Side-chain changes in a nanobody against a RelE/ParE family toxin

The target was a RelE/ParE family toxin from a type II toxin-antitoxin system, or possibly one domain of it. The site covered a strand near its N-terminus and the helical stretch that follows, where hydrophobic side chains lie among many lysines and arginines.

Target sequence: MSRCTVNFTRAALKELNKPDKPLRRRILAAITLLEENPRPDGVKKLAGDENAWRIRIEDYRVLYEIHDGKLLVVIFRAAHRREVYRGR

Starting nanobody: QVQLQESGGGLVQAGGSLRLSCTTSGFTSSIHTLSWFRQAPGEEREFVGAITVYFDEEYYADSVKGRFTISRDNAKNTFYLQMNSLKTEDTAVYYCAAARRVVLHLGHLENYDYWGQGTQVTVSS

Modelled complex:
Amino acid sequence: MSRCTVNFTRAALKELNKPDKPLRRRILAAITLLEENPRPDGVKKLAGDENAWRIRIEDYRVLYEIHDGKLLVVIFRAAHRREVYRGR
Amino acid sequence: QVQLQESGGGLVQAGGSLRLSCTTSGFTSSIHTLSWFRQAPGEEREFVGAITVYFDEEYYADSVKGRFTISRDNAKNTFYLQMNSLKTEDTAVYYCAAARRVVLHLGHLENYDYWGQGTQVTVSS
């Protein structure tokens, strides 16, 4: 089975620049596993969005889309849990 | 669209130092990973080190850790490989590479979109 490619939106990259380096490295390590399996144990499909998935790393939440036909994962949020629900 | 040009290669004695440069040009605003690779004759191209541009984080192969350092000069669109305590085993053609994404598996050649033409480094005993 081919690996998925993982891409990041600019918003997600900007958010990943906020945690300190050790935490960022742990978050990126978890995201790396999505290349092998975009639906790991513990993933949650978010209600109200056709293609929004979430994994948790400590107090951070990573939100992404899965495009199976393209073997592509697009990370569109990577934020502290307090910030990922902004505008509510 | 993106062009990479290495420079600074040459002949140096073991124990010596050399600084390689990689100048980037063209449509560079979306480059997120810059890496150095090397290839000795008859061997596969191997990872030396990388910097993630957006996070400014450096990664190195174990064989060069502590001896090689990556740095950048954004004003000159140039990144560098400072090579200290050189060994004959460091003899190779050195290549810079770039990707438009944060590369997660840094040593996998297929993850890089652009490559330079290479610069020869020869370390004599």

All structures and outcomes here were computed rather than measured, with each change assessed from the interface of a predicted complex. Numbering runs sequentially along each chain, with no antibody scheme.

At the start, the nanobody's CDR2 lay against the target's helical surface from Leu13 to Leu28. CDR3 reached the target's Arg3, Val6 and Phe8, along with Ile31, Thr32 and Glu35. Each mutant was made from the best design up to that point, which I call the working design.

Y54W changed a CDR2 tyrosine that rested against the target's Leu13, Lys14 and Asn17. The prediction was that, if tested, it should come out about level with the start, so Tyr54 stayed. The tryptophan touched target Arg10, Leu13 and Lys14 and hydrogen-bonded to the Leu13 backbone, but it left Asn17. The gains and losses may have cancelled.

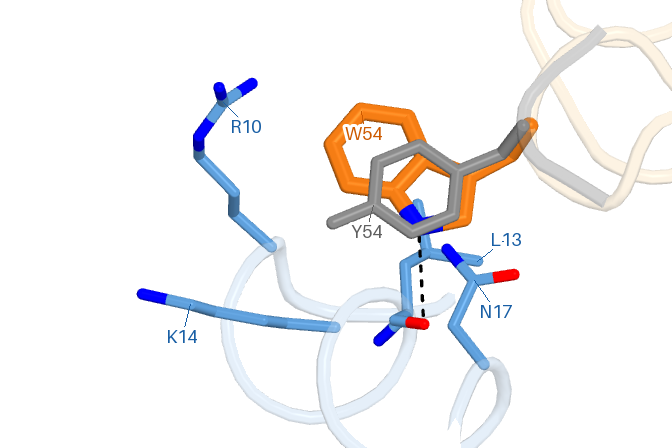
Y54W, with the old side chain in gray, the new one in orange and target Arg10, Leu13, Lys14 and Asn17 in blue. Dashes in these pictures mark polar contacts in a single prediction; some don't hold up in repeat predictions, and the text doesn't count them.

Y54V put a small branched residue in place of the same tyrosine. Given this change, the model expected greatly improved binding, and the mutant became the working design. Val54 gave up the ring's packing, and its backbone hydrogen-bonded to target Asn17. A smaller side chain probably let the loop settle closer to the helix than either aromatic allowed.

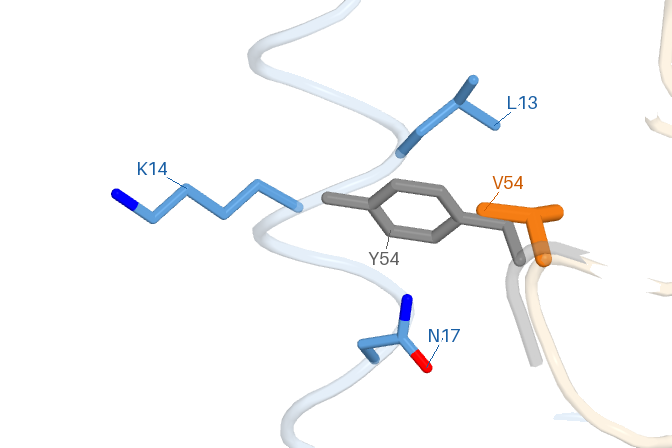
Y54V beside target Leu13, Lys14 and Asn17.

E57K reversed the charge of a CDR2 glutamate that formed salt bridges with target Arg24 and Arg25. The mutant's predicted grip was far looser than before, and it was dropped. The model could not place it reliably on the target, leaving no new contacts to read. Repulsion between the lysine and those arginines was the likely cause.

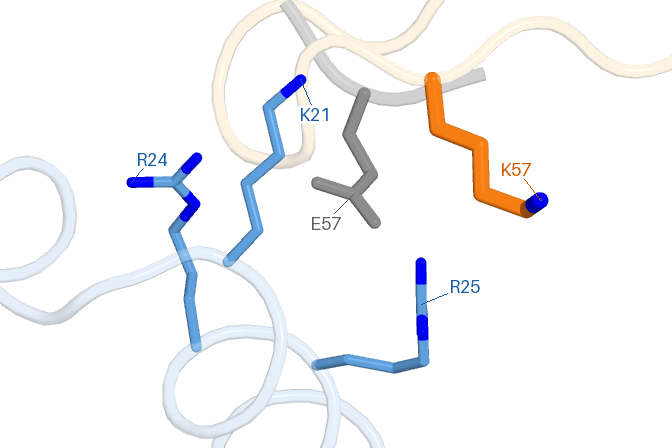
E57K with target Lys21, Arg24 and Arg25.

V54I added a carbon to the binder's valine, whose contact was the backbone hydrogen bond to target Asn17. In the simulated complex, this mutant was predicted to bind less favorably than the working design. Ile54 kept that bond and added packing against target Leu13, so the contacts alone did not explain the decline. Limited room would fit valine also outranking tyrosine and tryptophan.

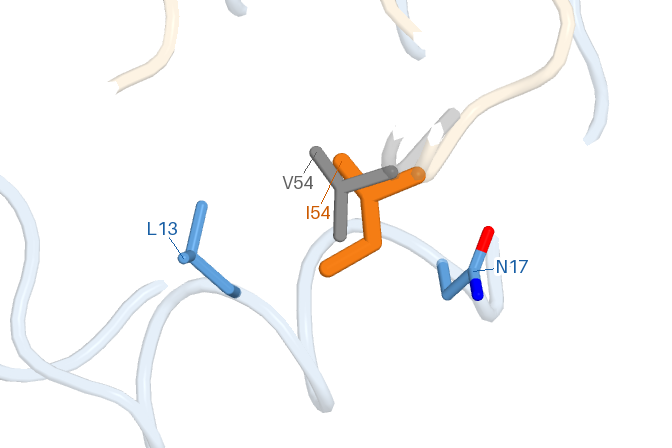
V54I next to target Leu13 and Asn17.

F55R replaced a CDR2 phenylalanine that sat among target Leu13, Leu16, Asn17, Arg24 and Leu28, with its backbone hydrogen-bonded to Arg24. In a test, it would be expected to fall far behind the working design. No dependable binding arrangement emerged. Arginine presumably suited this leucine-lined patch poorly, and it would also have brought positive charge near target Arg24.

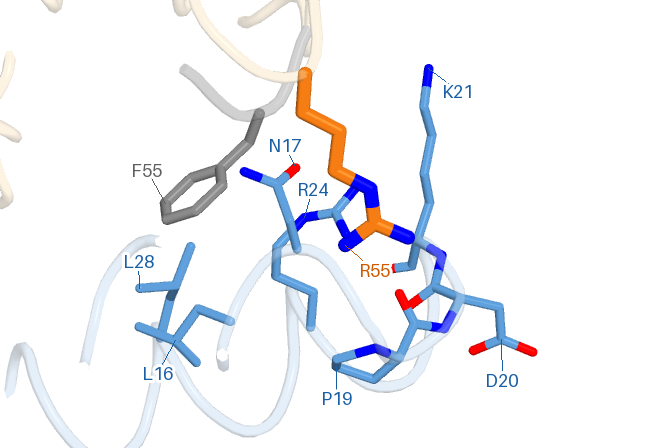
F55R laid onto the earlier design's pose, with target residues including Leu16, Asn17, Arg24 and Leu28.

R101H, V102M and H108D came together in CDR3. The binder's Arg101 had grazed target Thr5 and Asn7, Val102 had leaned on target Phe8, and His108 had hydrogen-bonded to target Arg3. The model expected sharply diminished binding, and none of them was kept. Met102 still met Phe8, but His101 and Asp108 had no lasting contact. CDR2 also lost the Val54 and Glu58 backbone bonds to target Asn17 and Arg25, respectively, and the Glu57 salt bridge to Arg25. That suggested the whole nanobody had shifted, though no single change could be blamed.

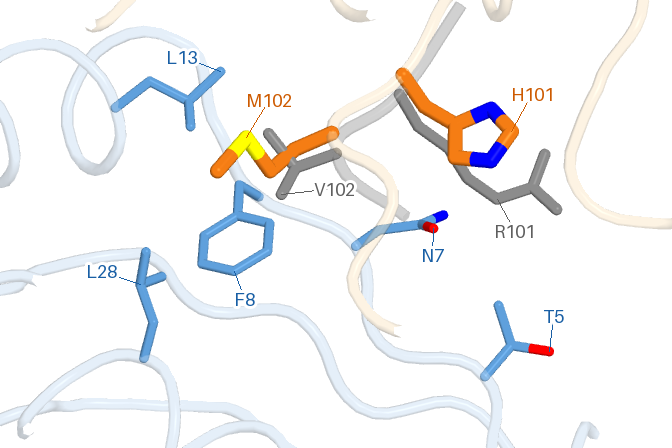
V102M and R101H with target Thr5, Asn7, Phe8, Leu13 and Leu28.

D56W swapped a CDR2 aspartate that only brushed target Lys21 for a large aromatic. The modelled hold on the target was looser than before, so Asp56 stayed. The tryptophan found no stable partner. Even with little direct contact, a negative charge may have been useful beside this basic surface.

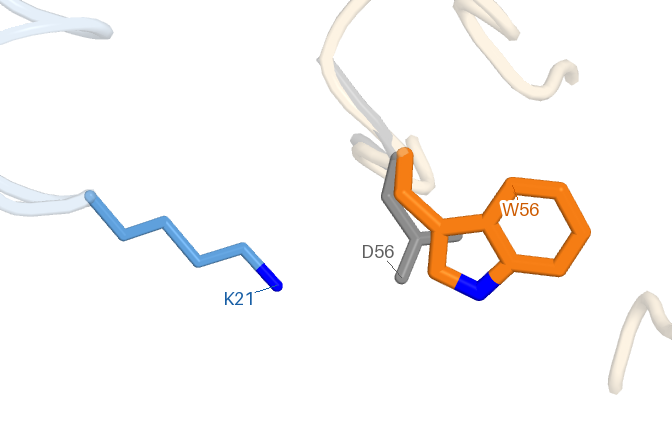
D56W near target Lys21.

F55Y added a hydroxyl to the binder ring lodged among target Leu13, Leu16, Asn17, Arg24 and Leu28. Simulations predicted that the mutant would bind far less favorably than the working design, and its position on the target was uncertain. A hydroxyl needs both space and a hydrogen-bond partner, and this largely hydrophobic patch may have offered neither.

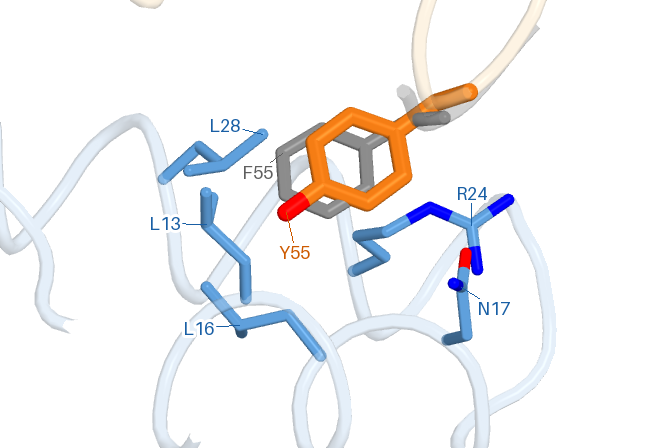
F55Y amid target Leu13, Leu16, Asn17, Arg24 and Leu28.

N111R lengthened a CDR3 residue that had made no consistent contact with the target. If tested, it was predicted to come out ahead, and it became the working design. Arg111 hydrogen-bonded to target Thr5 and the Cys4 backbone and formed a salt bridge with target Glu35. Its reach and charge apparently let it engage groups that asparagine could not.

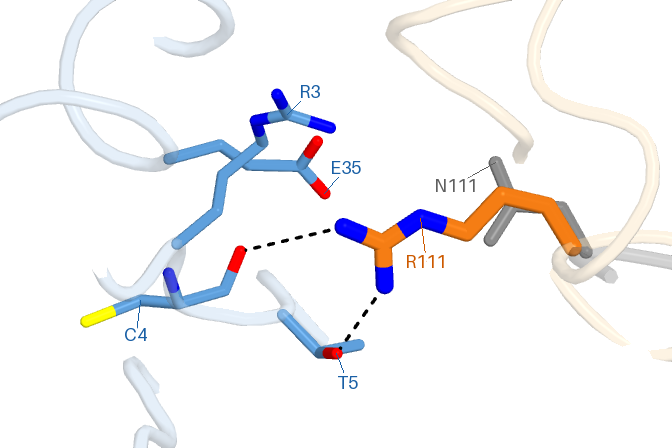
N111R with target Arg3, Cys4, Thr5 and Glu35.

H108L changed a CDR3 histidine that by then only skimmed target Arg3. The model expected improved binding, and the change was carried forward. Leu108 packed against Arg3. An arginine has a hydrocarbon stem and a flat end group that can both support nonpolar contact, which may explain why leucine suited a charged neighbor.

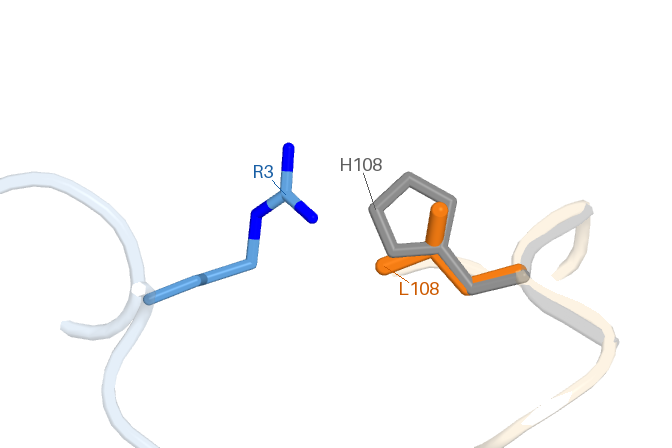
H108L beside target Arg3.

E57Q removed the charge from the binder's Glu57, which touched target Lys21 and paired with Arg24 and Arg25. The computed grip was about as tight as before, so the glutamate remained. Gln57 hydrogen-bonded to target Arg24 and the Lys21 backbone and lay against Arg25, while the binder's Asp56 gained a salt bridge to Lys21. These contacts seemed to compensate, implying that position 57 did not have to be acidic.

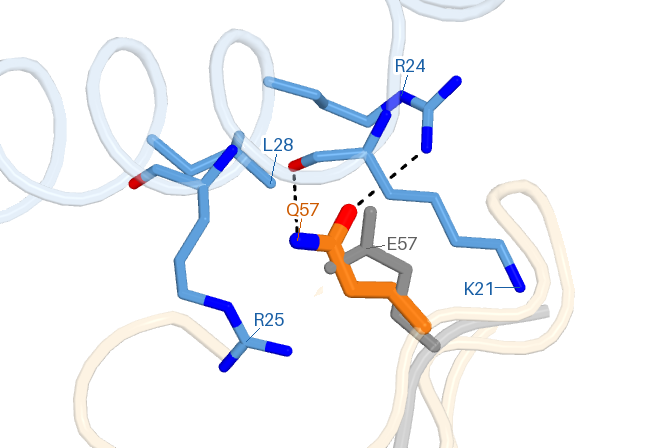
E57Q with target Lys21, Arg24, Arg25 and Leu28.

H105K replaced a CDR3 histidine that lay against target Thr32, Glu35 and Glu36 and hydrogen-bonded to the glutamates. The mutant was predicted to bind less favorably than the working design and was set aside. Lys105 kept Thr32 and made a salt bridge with Glu36, but it lost Glu35 and came close to target Arg3. Repulsion and the lost hydrogen bonds probably outweighed the new ion pair.

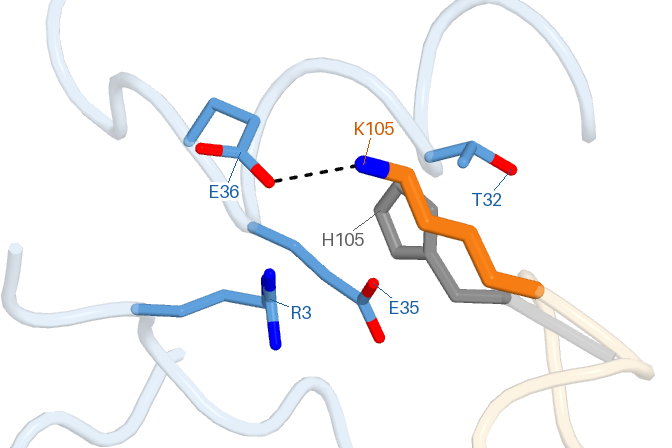
H105K among target Arg3, Thr32, Glu35 and Glu36.

F55Y came up again, now in a binder carrying Arg111 and Leu108, with Phe55 still contacting target Leu13, Leu16, Asn17, Arg24 and Leu28. The forecast was that it would trail the working design by a wide margin if tested. This time the contacts could be read: Tyr55 lost Leu13 but kept the others. The binder's Val54 and Asp56 also lost their backbone bonds to target Asn17 and Lys21, suggesting that the hydroxyl had nudged the loop out of place.

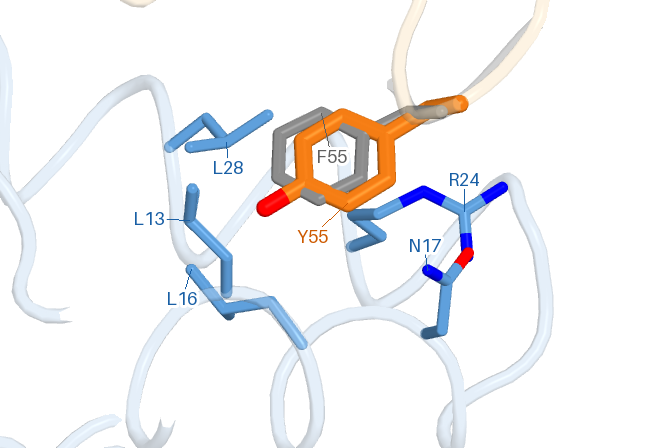
F55Y with target Leu13, Leu16, Asn17, Arg24 and Leu28.

H32E in CDR1 was combined with T52L and E57L in CDR2. The binder's His32 had lightly touched target Leu13, Thr52 had no regular contact, and Glu57 had met target Lys21 and formed salt bridges with Arg24 and Arg25. Given these changes, the model expected improved binding, and all three entered the working design.

Leu57 lay against target Lys21, Arg24 and Arg25, while Glu32 and Leu52 only grazed target Leu13 and Leu28, respectively. The binder's Phe55 gained a backbone bond to Arg24, and Asp56 gained packing and a salt bridge with Lys21. In exchange, Phe55 left target Asn17 and Arg111 lost its bond to target Thr5. Leucine lying along the basic side chains, with Asp56 supplying the charge, was a plausible explanation, but no mutant separated the three changes.

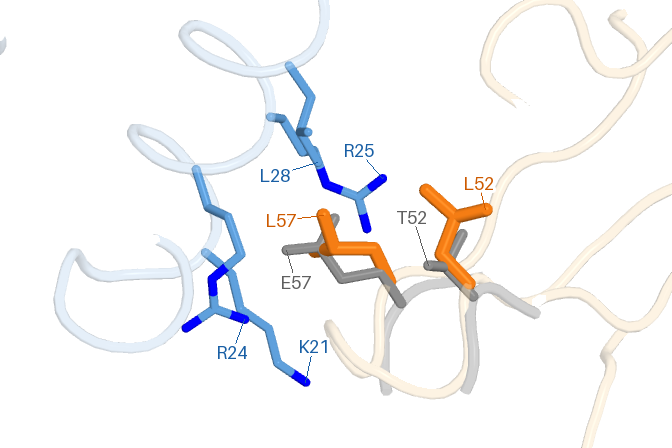
E57L and T52L with target Lys21, Arg24, Arg25 and Leu28.

L57Y put an aromatic ring where the binder's leucine had rested on target Lys21, Arg24 and Arg25. The predicted grip was much looser than before, so Leu57 stayed. Tyr57 kept those neighbors, reached target Leu28, and hydrogen-bonded to Arg24 and the Lys21 backbone. The binder's Phe55 regained target Asn17, but Phe55 and Asp56 lost their backbone bonds, and Asp56 lost its packing with Lys21. The bulky ring seemed to make its own contacts at the expense of the loop's fit.

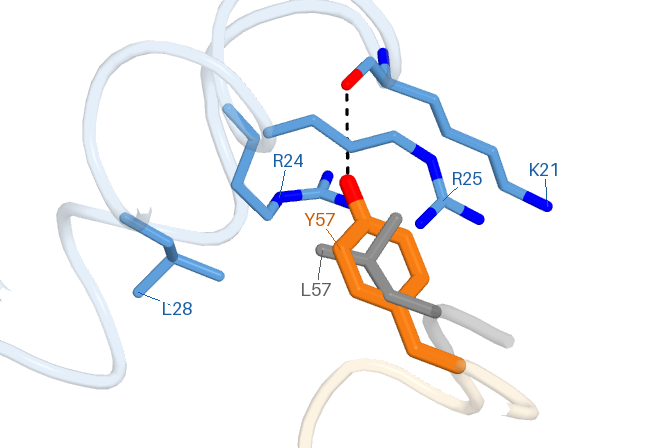
L57Y against target Lys21, Arg24, Arg25 and Leu28.

Y59F took the hydroxyl off a CDR2 tyrosine in marginal contact with target Arg25 and Leu28. The mutant's computed binding was about as favorable as that of the working design, which stayed as it was. Phe59 just brushed Arg25, so the hydroxyl probably contributed little at this edge of the interface.

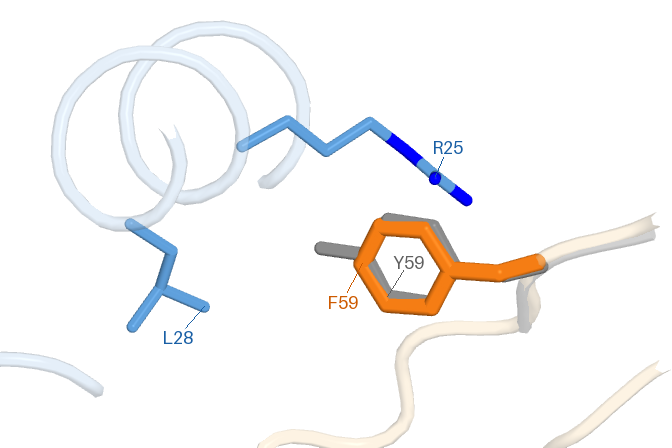
Y59F near target Arg25 and Leu28.

The best design overall carried H32E, T52L, Y54V, E57L, H108L and N111R. It ranked far above the start in predicted binding, and its interface was modelled with confidence.

Final sequence: QVQLQESGGGLVQAGGSLRLSCTTSGFTSSIETLSWFRQAPGEEREFVGAILVVFDLEYYADSVKGRFTISRDNAKNTFYLQMNSLKTEDTAVYYCAAARRVVLHLGLLERYDYWGQGTQVTVSS

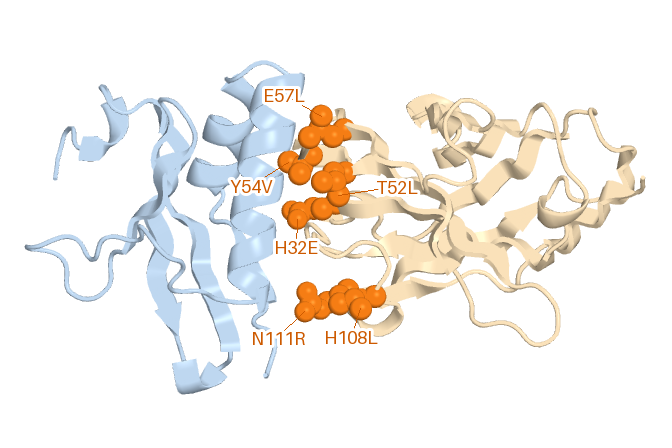
The whole final complex, with the target in pale blue, the binder in pale orange and the side chains that differ from the start as orange spheres.

Taken together, the predictions favored a CDR2 close enough to hydrogen-bond through its backbone to target Asn17, Lys21, Arg24 and Arg25. On the binder, that went with a small valine at 54, phenylalanine at 55 against the target's leucines, and aspartate at 56 beside target Lys21. Position 57 accepted glutamate or glutamine, as well as leucine in the company of Glu32 and Leu52.

In CDR3, the favored design had hydrophobic Val102 on target Phe8 and Leu104 among target Val6, Ile31, Thr32 and Glu35, though neither was varied alone. The predictions preferred histidine at 105 for target Glu35 and Glu36, leucine at 108 against target Arg3, and a long, basic arginine at 111 reaching target Cys4 and Glu35. They argued against lysine at binder positions 57 and 105, arginine or tyrosine at 55, and bulky rings at 54, 56 and 57, especially where extra side-chain contact cost the loop its backbone hydrogen bonds.